# Substitutions in a nanobody against thymidylate kinase

The target is thymidylate kinase.

Target sequence: MTIDELQRLYLTSDLVEAVVEPSIQTNGWIVEFRHRRGGLVPLTDHTGSEKCYQDVDSATESAFEVGFHQVRIADAF

Starting nanobody, numbered sequentially along the chain: QVQLVESGGGLVQAGGSLRLSCAASRYSLSVNPTAWFRRAPGKEREFVAAISGSRSTTYYADSVKGRFTISRDHAKNTVSLQMNSLRPEDTAVYYCAISEYYYLDPGEVEYDYWGQGTRVTVSA

The predicted pose of the binder on its target:
């Protein structure tokens, strides 16, 4: 989902958590959102391709743009 | 479970230096907010320094700016606090803490895991 679509879900309280985690496909970071009904919704561009960020700071800024005030960093080993 | 272990405390004369280290098991210190707090006898625990993010952004309490330096070592999975120009009022138990979350406002940071502390004594 794009940022605009995710902002709409955030405003309706359909998103319960923002999560930043390492990408499986790249050396970067991806952003996903936990839906209240279950599952994770990825942040994508307009083509539906998952956005990948070079650093965690940029990834967390995107979650703040959606409306979250805190973001979980899923990088425990 | 996550465990944090502080080391490097001891007795030092005023004007001296110490280097504290915080090692984590089962949790990466590479990007998550990590901080040092201290508790002097008869006082509340107070913030000393923090480091967070891929850019290693640092924050310091006014009382330690210019004397203390916080840093990270990715290879060792450690965070260190270099303490220079120590004063008797720096005497405290020093604690390492880590958060699982980034916060929009740095003042909102809540730390989820804490070490047991290492004692620092600065004699006059």
């Amino acid at each position: 989902m794009t940022i605009d679509e995710l902002q709409r879900l955030y405003l309706t309280s359909d998103l319960v958590e923002a999560v930043v985690e390492p990408s499986i496909q790249t050396n970067g970071w991806i952003v996903e959102f936990r839906h209240r009904r279950g599952g994770l919704v990825p942040l994508t561009d307009h083509t539906g391709s998952e956005k990948c960020y070079q650093d965690v700071d940029s990834a967390t800024e995107s979650a703040f743009e959606v409306g979250f005030h805190q973001v979980r960093i899923a990088d425990a080993f | 479970q996550v465990q944090l272990v502080e080391s490097g405390g001891g007795l030092v004369q005023a004007g001296g230096s110490l280097r504290l280290s915080c090692a984590a098991s089962r949790y990466s210190l590479s990007v998550n907010p990590t901080a040092w707090f201290r508790r002097a006898p008869g006082k509340e625990r107070e913030f000393v320094a923090a480091i967070s993010g891929s850019r290693s952004t640092t924050y310091y309490a006014d009382s330690v700016k210019g004397r203390f330096t916080i840093s990270r070592d990715h290879a060792k999975n450690t965070v260190s606090l270099q303490m220079n120009s120590l004063r008797p009022e720096d005497t405290a138990v020093y604690y390492c803490a880590i958060s699982e979350y980034y916060y929009l406002d740095p003042g909102e940071v809540e730390y989820d895991y804490w070490g047991q502390g290492t004692r620092v004594t600065v004699s006059a």

All structures and binding outcomes here are computer predictions, not measurements.

1. The R55G/Y101W variant is predicted to lose a great deal of strength against the starting design, our template. In the template, CDR2 residue R55 forms a salt bridge with target D55, while CDR3 residue Y101 rests against target Q70, V71 and R72. Glycine removes the charge and tryptophan enlarges the ring. The variant cannot be placed reliably on the target, and either change could be responsible.

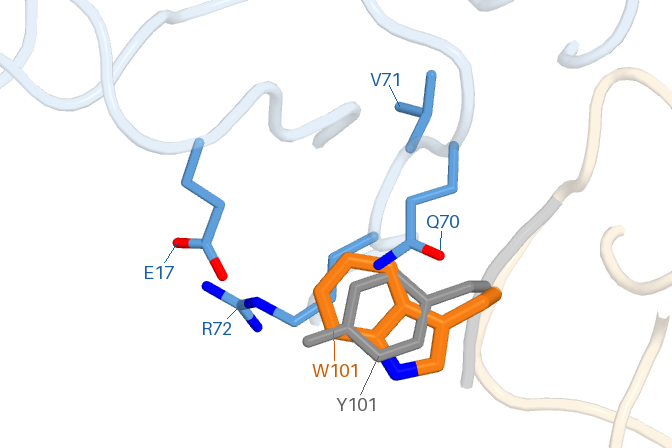
Y101W beside target E17, Q70, V71 and R72, with the old side chain gray, the new one orange and target residues blue. Dashes in these pictures mark polar contacts in a single prediction; the discussion ignores those that don't recur across predictions.

2. The short version for Y101F: likely much worse binding, with no dependable docked structure. Phenylalanine keeps the ring that lay against target Q70, V71 and R72 and drops only the hydroxyl. That suggests the polar tip matters, although these packing contacts do not explain why.

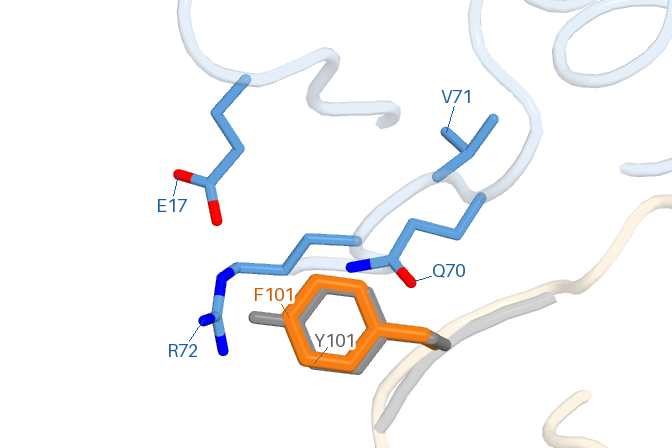
Y101F with target E17, Q70, V71 and R72.

3. Predicted binding strength for S28T/L104P is far lower than for the template. Binder S28, in CDR1, touches target F77. In CDR3, L104 sits against target F64 and H69 and makes a backbone hydrogen bond with H69. With a methyl group added at one site and a rigid proline at the other, no clear binding mode emerges, and the effects cannot be separated.

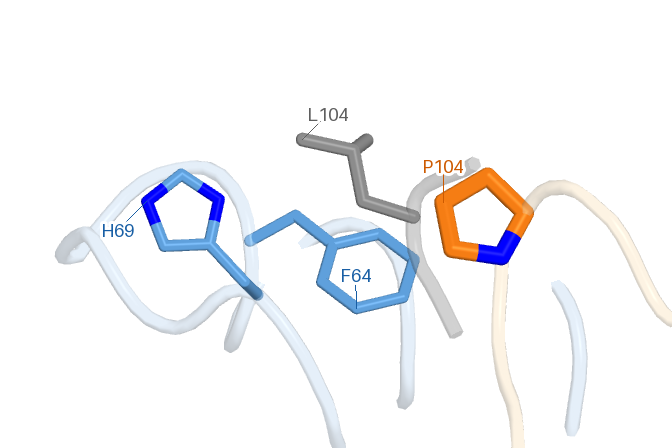
L104P with target F64 and H69.

4. The modelled interaction of Y101E/L104P weakens sharply against the template, leaving no trustworthy complex. Glutamate replaces the binder ring covering target Q70, V71 and R72 with a smaller, negative side chain, while proline again alters the backbone facing target H69. Either could unsettle CDR3.

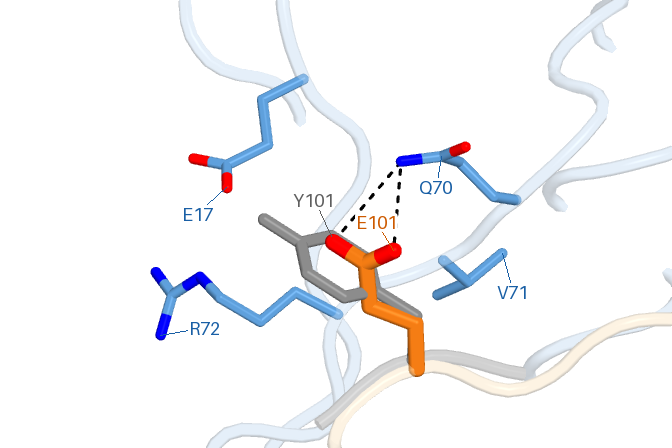
Y101E with target E17, Q70, V71 and R72.

5. For V31I/L104P, the forecast is much worse binding and an uncertain placement. Binder V31, in CDR1, nestles against target W29 and V56, where isoleucine would need slightly more room. Suspicion falls more on the proline, which has now accompanied a large drop with each of its partners.

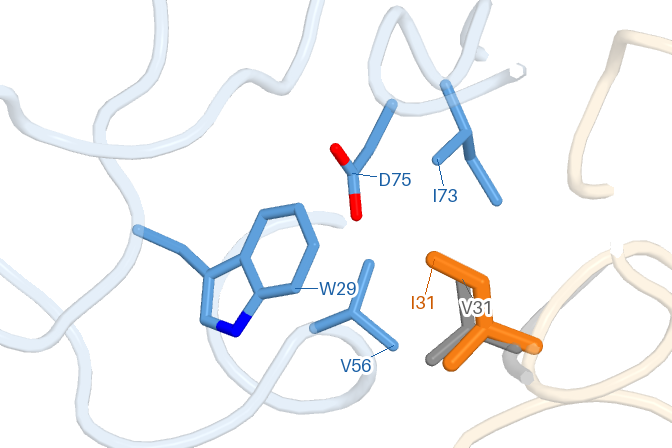
V31I with target W29, V56, I73 and D75.

6. Computed binding for L104P alone is far weaker than for the template, so this substitution is enough to lose a reliable complex. Proline has no amide hydrogen and restricts the backbone's shape. It probably disrupts the main-chain pairing with target H69, and may also cover target F64 less well than leucine.

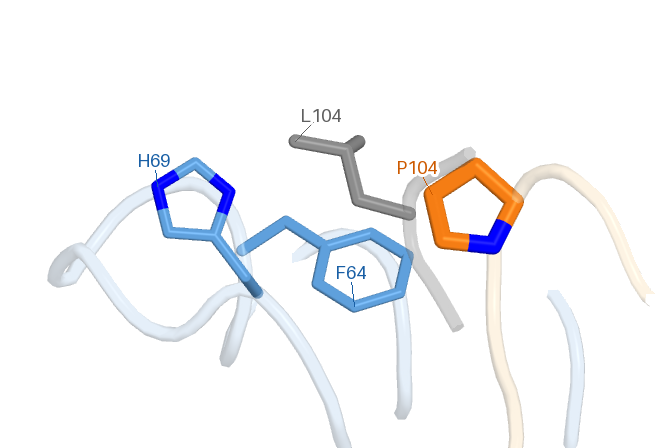
L104P beside target F64 and H69.

7. The E100L variant is predicted to keep about the strength of the template, and is not adopted. This CDR3 position hydrogen-bonds to target I73 backbone to backbone, whether it carries glutamate or leucine. Since an acid and a hydrocarbon serve about equally, the main chain appears to do the work.

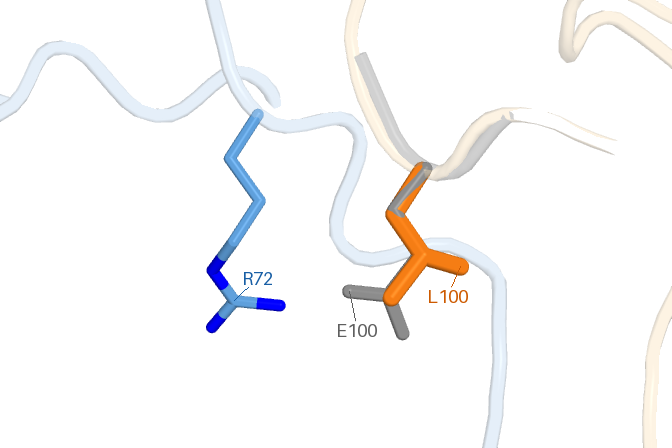
E100L with target R72.

8. In short, S28T/Y101E is expected to bind much worse, and it finds no convincing position on the target. Threonine adds a branch where binder S28 meets target F77, and glutamate removes the ring along target Q70 to R72. Given the Y101F result, position 101 is the likelier cause, but this pair does not isolate it.

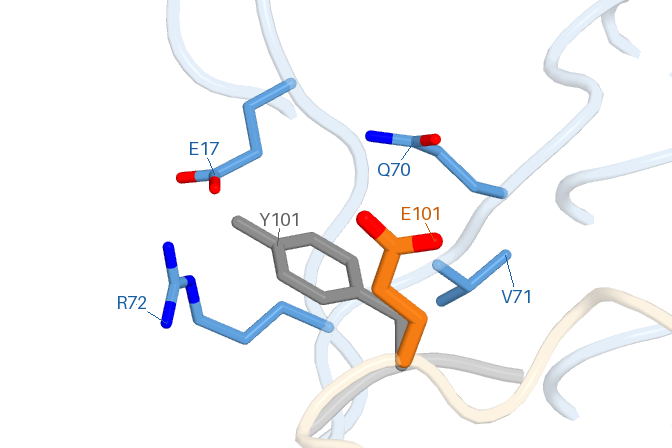
Y101E laid onto the template's pose, with target E17, Q70, V71 and R72.

9. Modelled binding strength for S54G seems level with the template, which stays. Glycine keeps this CDR2 position's backbone hydrogen bond to target D57 but loses serine's bond to the backbone of target V56. Binder S28 also leaves target F77, and binder R55 loses its salt bridge to target D55. These contacts appear to be dispensable.

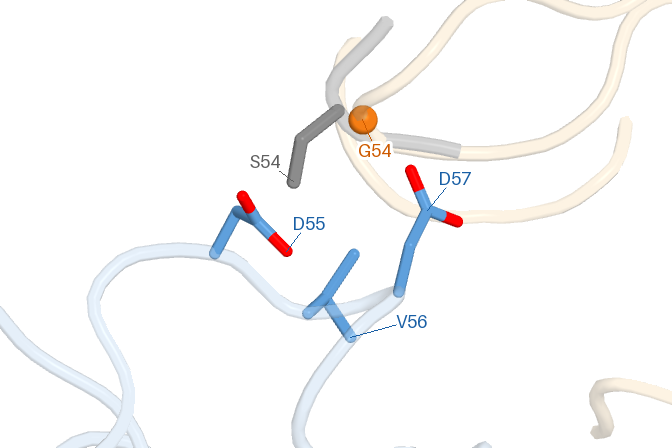
S54G with target D55, V56 and D57.

10. The interaction made by Y102L gains predicted strength, and this variant becomes the template. Like tyrosine, leucine at this CDR3 position lies against target T60 and I73 and pairs its backbone with target V71. Elsewhere, binder S54 loses its bond to target V56. The contacts do not explain the gain, but a smaller aliphatic side chain may fit more comfortably between the target's helix and strand.

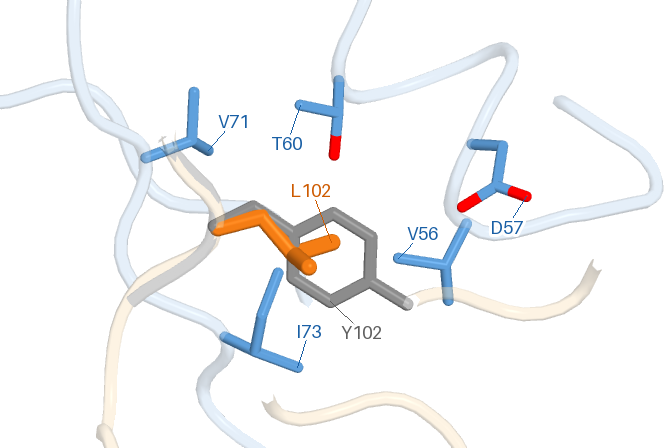
Y102L with target V56, D57, T60, V71 and I73.

11. The prediction for G53F, in brief: worse binding than the new template. Glycine in CDR2 only grazes target D57, whereas phenylalanine presses against it. Binder V31 gains contact with target I73, but binder S54 loses its hydrogen bonds to D57, and binder R55 its salt bridge to target D55. The bulky ring seems to displace polar partners that suit this acidic patch better.

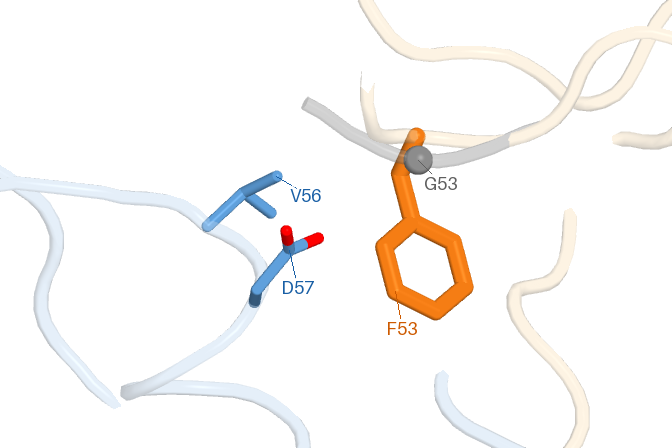
G53F with target V56 and D57.

12. Expected binding strength for Y101E/L102Y is far below the template's, with no reliable complex. Restoring Y102 makes this the starting design plus Y101E alone, so the glutamate is enough to upset docking. In the current template, binder Y101 hydrogen-bonds to target E17 as well as lying along the strand. Glutamate would plausibly lose that packing and be repelled by E17.

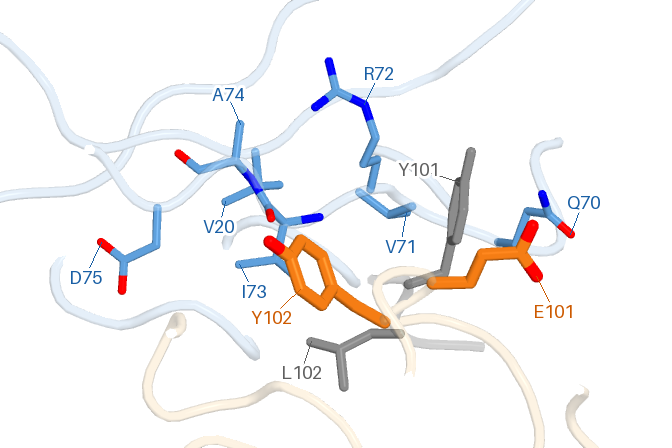
Y101E/L102Y laid onto the template's pose, with target V20 and Q70 through D75.

13. The E100L/Y101E variant loses much of the template's computed strength, and its placement is unresolved. Leucine at binder position 100 earlier preserved the backbone bond to target I73. Removing that neighbouring negative charge does not rescue E101, which fits the idea that its trouble lies with the target surface around E17.

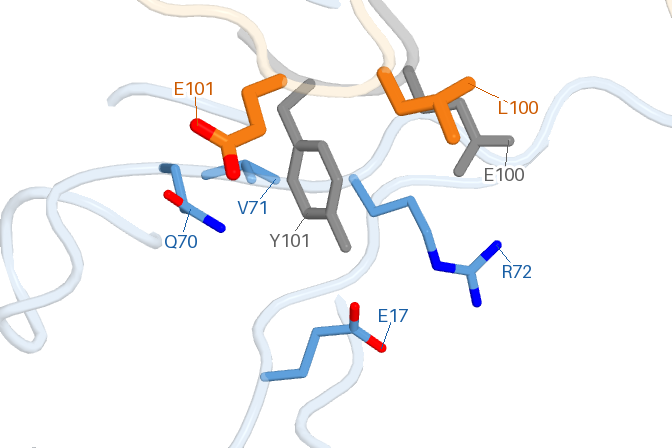
E100L/Y101E laid onto the template's pose, with target E17, Q70, V71 and R72.

14. The short version for L104Y: likely no change in binding, so the template keeps leucine. Tyrosine makes the same contacts with target F64 and H69, including the backbone hydrogen bond. Set beside the proline result, this suggests the site accepts different large side chains provided the main chain can still pair.

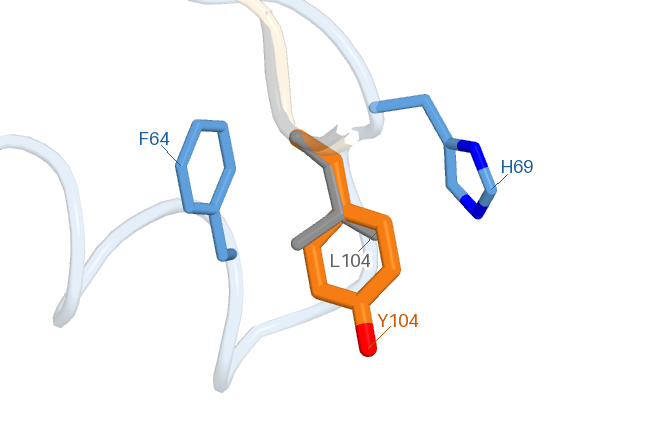
L104Y with target F64 and H69.

15. Predicted binding strength for S28M/Y101R is higher, and both substitutions enter the template. Binder S28 had only brushed target D75, and methionine makes no lasting contact. Arginine replaces tyrosine's hydrogen bond to target E17 with a salt bridge and still lies against target V71 and R72, despite R72's like charge. It gives up target Q70, which gains a hydrogen bond from binder Y103, while binder V31 reaches target I73. The salt bridge is a plausible source of the gain, though neither substitution is tested alone.

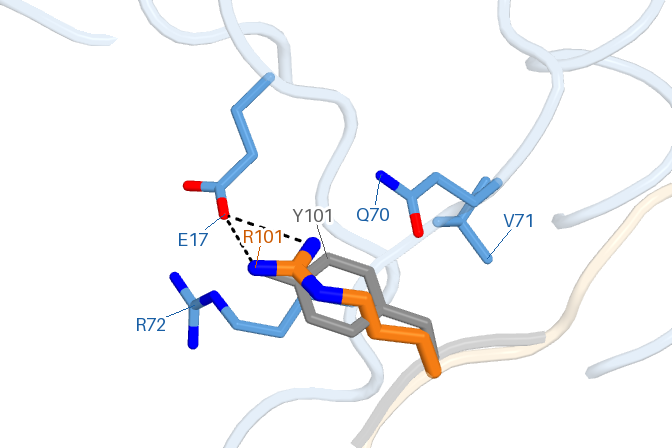
Y101R with target E17, Q70, V71 and R72.

16. The modelled interaction of Y27F/R55M loses strength against this template. Binder Y27, in CDR1, hardly reaches target F77, and phenylalanine has no stable contact. Binder R55 now forms salt bridges with target D57 and E61 and a backbone hydrogen bond to D57, whereas methionine merely skims D57. Losing the positive charge beside this acidic helix is the likelier explanation.

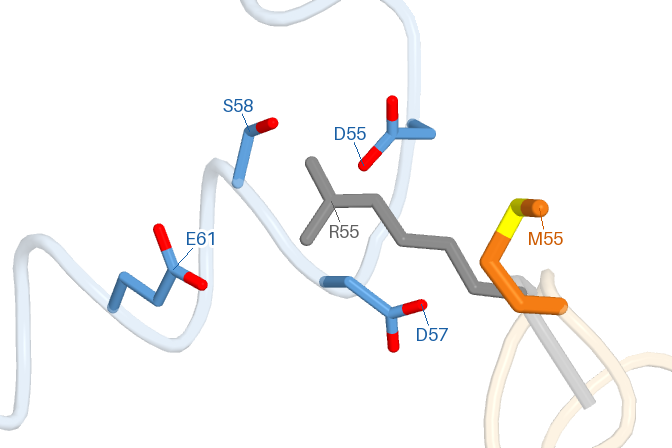
R55M with target D55, D57, S58 and E61.

17. For V31L/E100L, the forecast is much worse binding, without a credible docked arrangement. Binder V31 fits against target V56 and I73, and leucine is longer and branches differently. Because E100L was neutral in the starting design and kept its backbone bond to I73, crowding at position 31 is a reasonable guess, although a joint effect remains possible.

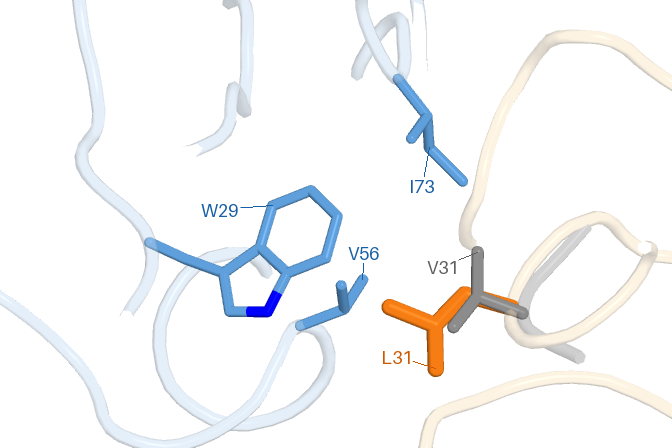
V31L laid onto the template's pose, with target W29, V56 and I73.

18. Computed binding strength for L102Y/E108D is far lower than for the template. Tyrosine retains leucine's contacts with target T60, V71 and I73 and adds target V56, but binder Y103 loses its hydrogen bond to target Q70. Further along CDR3, the shorter D108 gives up only a glancing contact with target H69. Together with variant 10, this points toward a poorer fit for the ring at 102, though E108D may contribute.

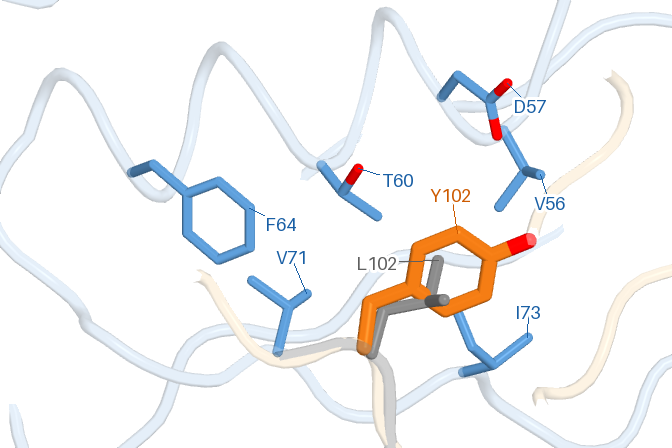
L102Y with target V56, D57, T60, F64, V71 and I73.

19. The R101P variant is predicted to lose heavily against the template and cannot be positioned with confidence. Proline cannot reproduce arginine's salt bridge to target E17 or its long reach over target V71 and R72. It may also distort the backbone between binder E100 and L102, both of which pair with the target strand.

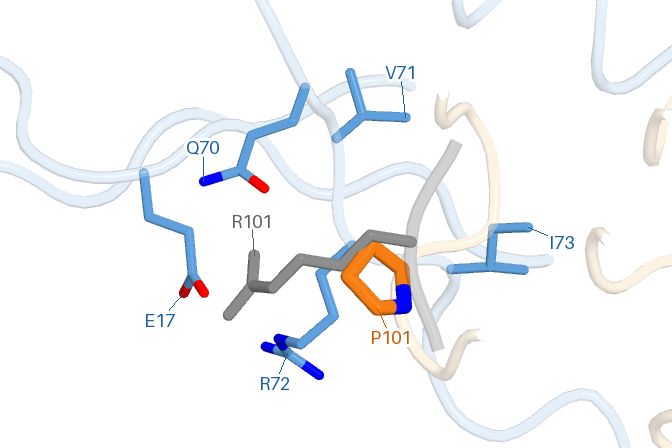
R101P laid onto the template's pose, with target E17 and Q70 through I73.

The best design is variant 15, which carries S28M/Y101R/Y102L relative to the start. It is predicted to bind far better than the starting nanobody, with moderate confidence in the modelled interface.

Final sequence: QVQLVESGGGLVQAGGSLRLSCAASRYMLSVNPTAWFRRAPGKEREFVAAISGSRSTTYYADSVKGRFTISRDHAKNTVSLQMNSLRPEDTAVYYCAISERLYLDPGEVEYDYWGQGTRVTVSA

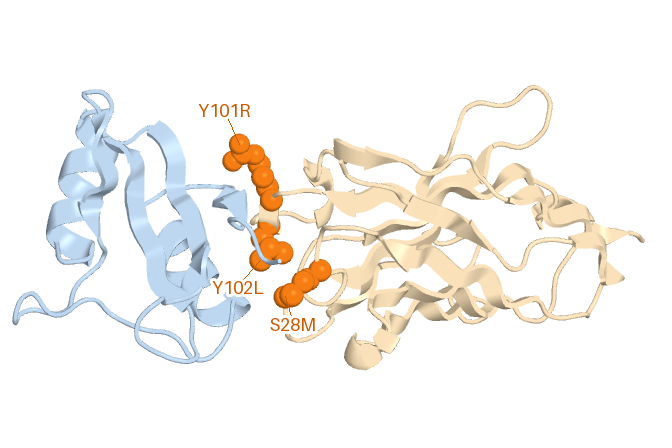
The final complex, with the target pale blue, the binder pale orange and the side chains that differ from the start as orange spheres.

Against this target, the predictions favor a CDR3 that runs along the strand, with the backbones of binder positions 100, 102 and 104 bonding to target I73, V71 and H69, respectively. Position 100 accepts glutamate or leucine. Position 101 does best with a long side chain able to donate a hydrogen bond to target E17, arginine in the best design. Leucine is preferred to tyrosine at 102, Y103 engages target Q70, and either leucine or tyrosine at 104 covers target F64.

Around that core, the predictions favor keeping a compact valine at binder position 31, against target V56 and I73, along with glycine at 53 and arginine at 55, facing target D57 and E61. They argue against proline at 101 or 104, glutamate or phenylalanine at 101, and a bulky ring at 53. Enlarging V31, removing the charge of R55 and placing tryptophan at 101 also look risky, though that evidence comes only from paired substitutions.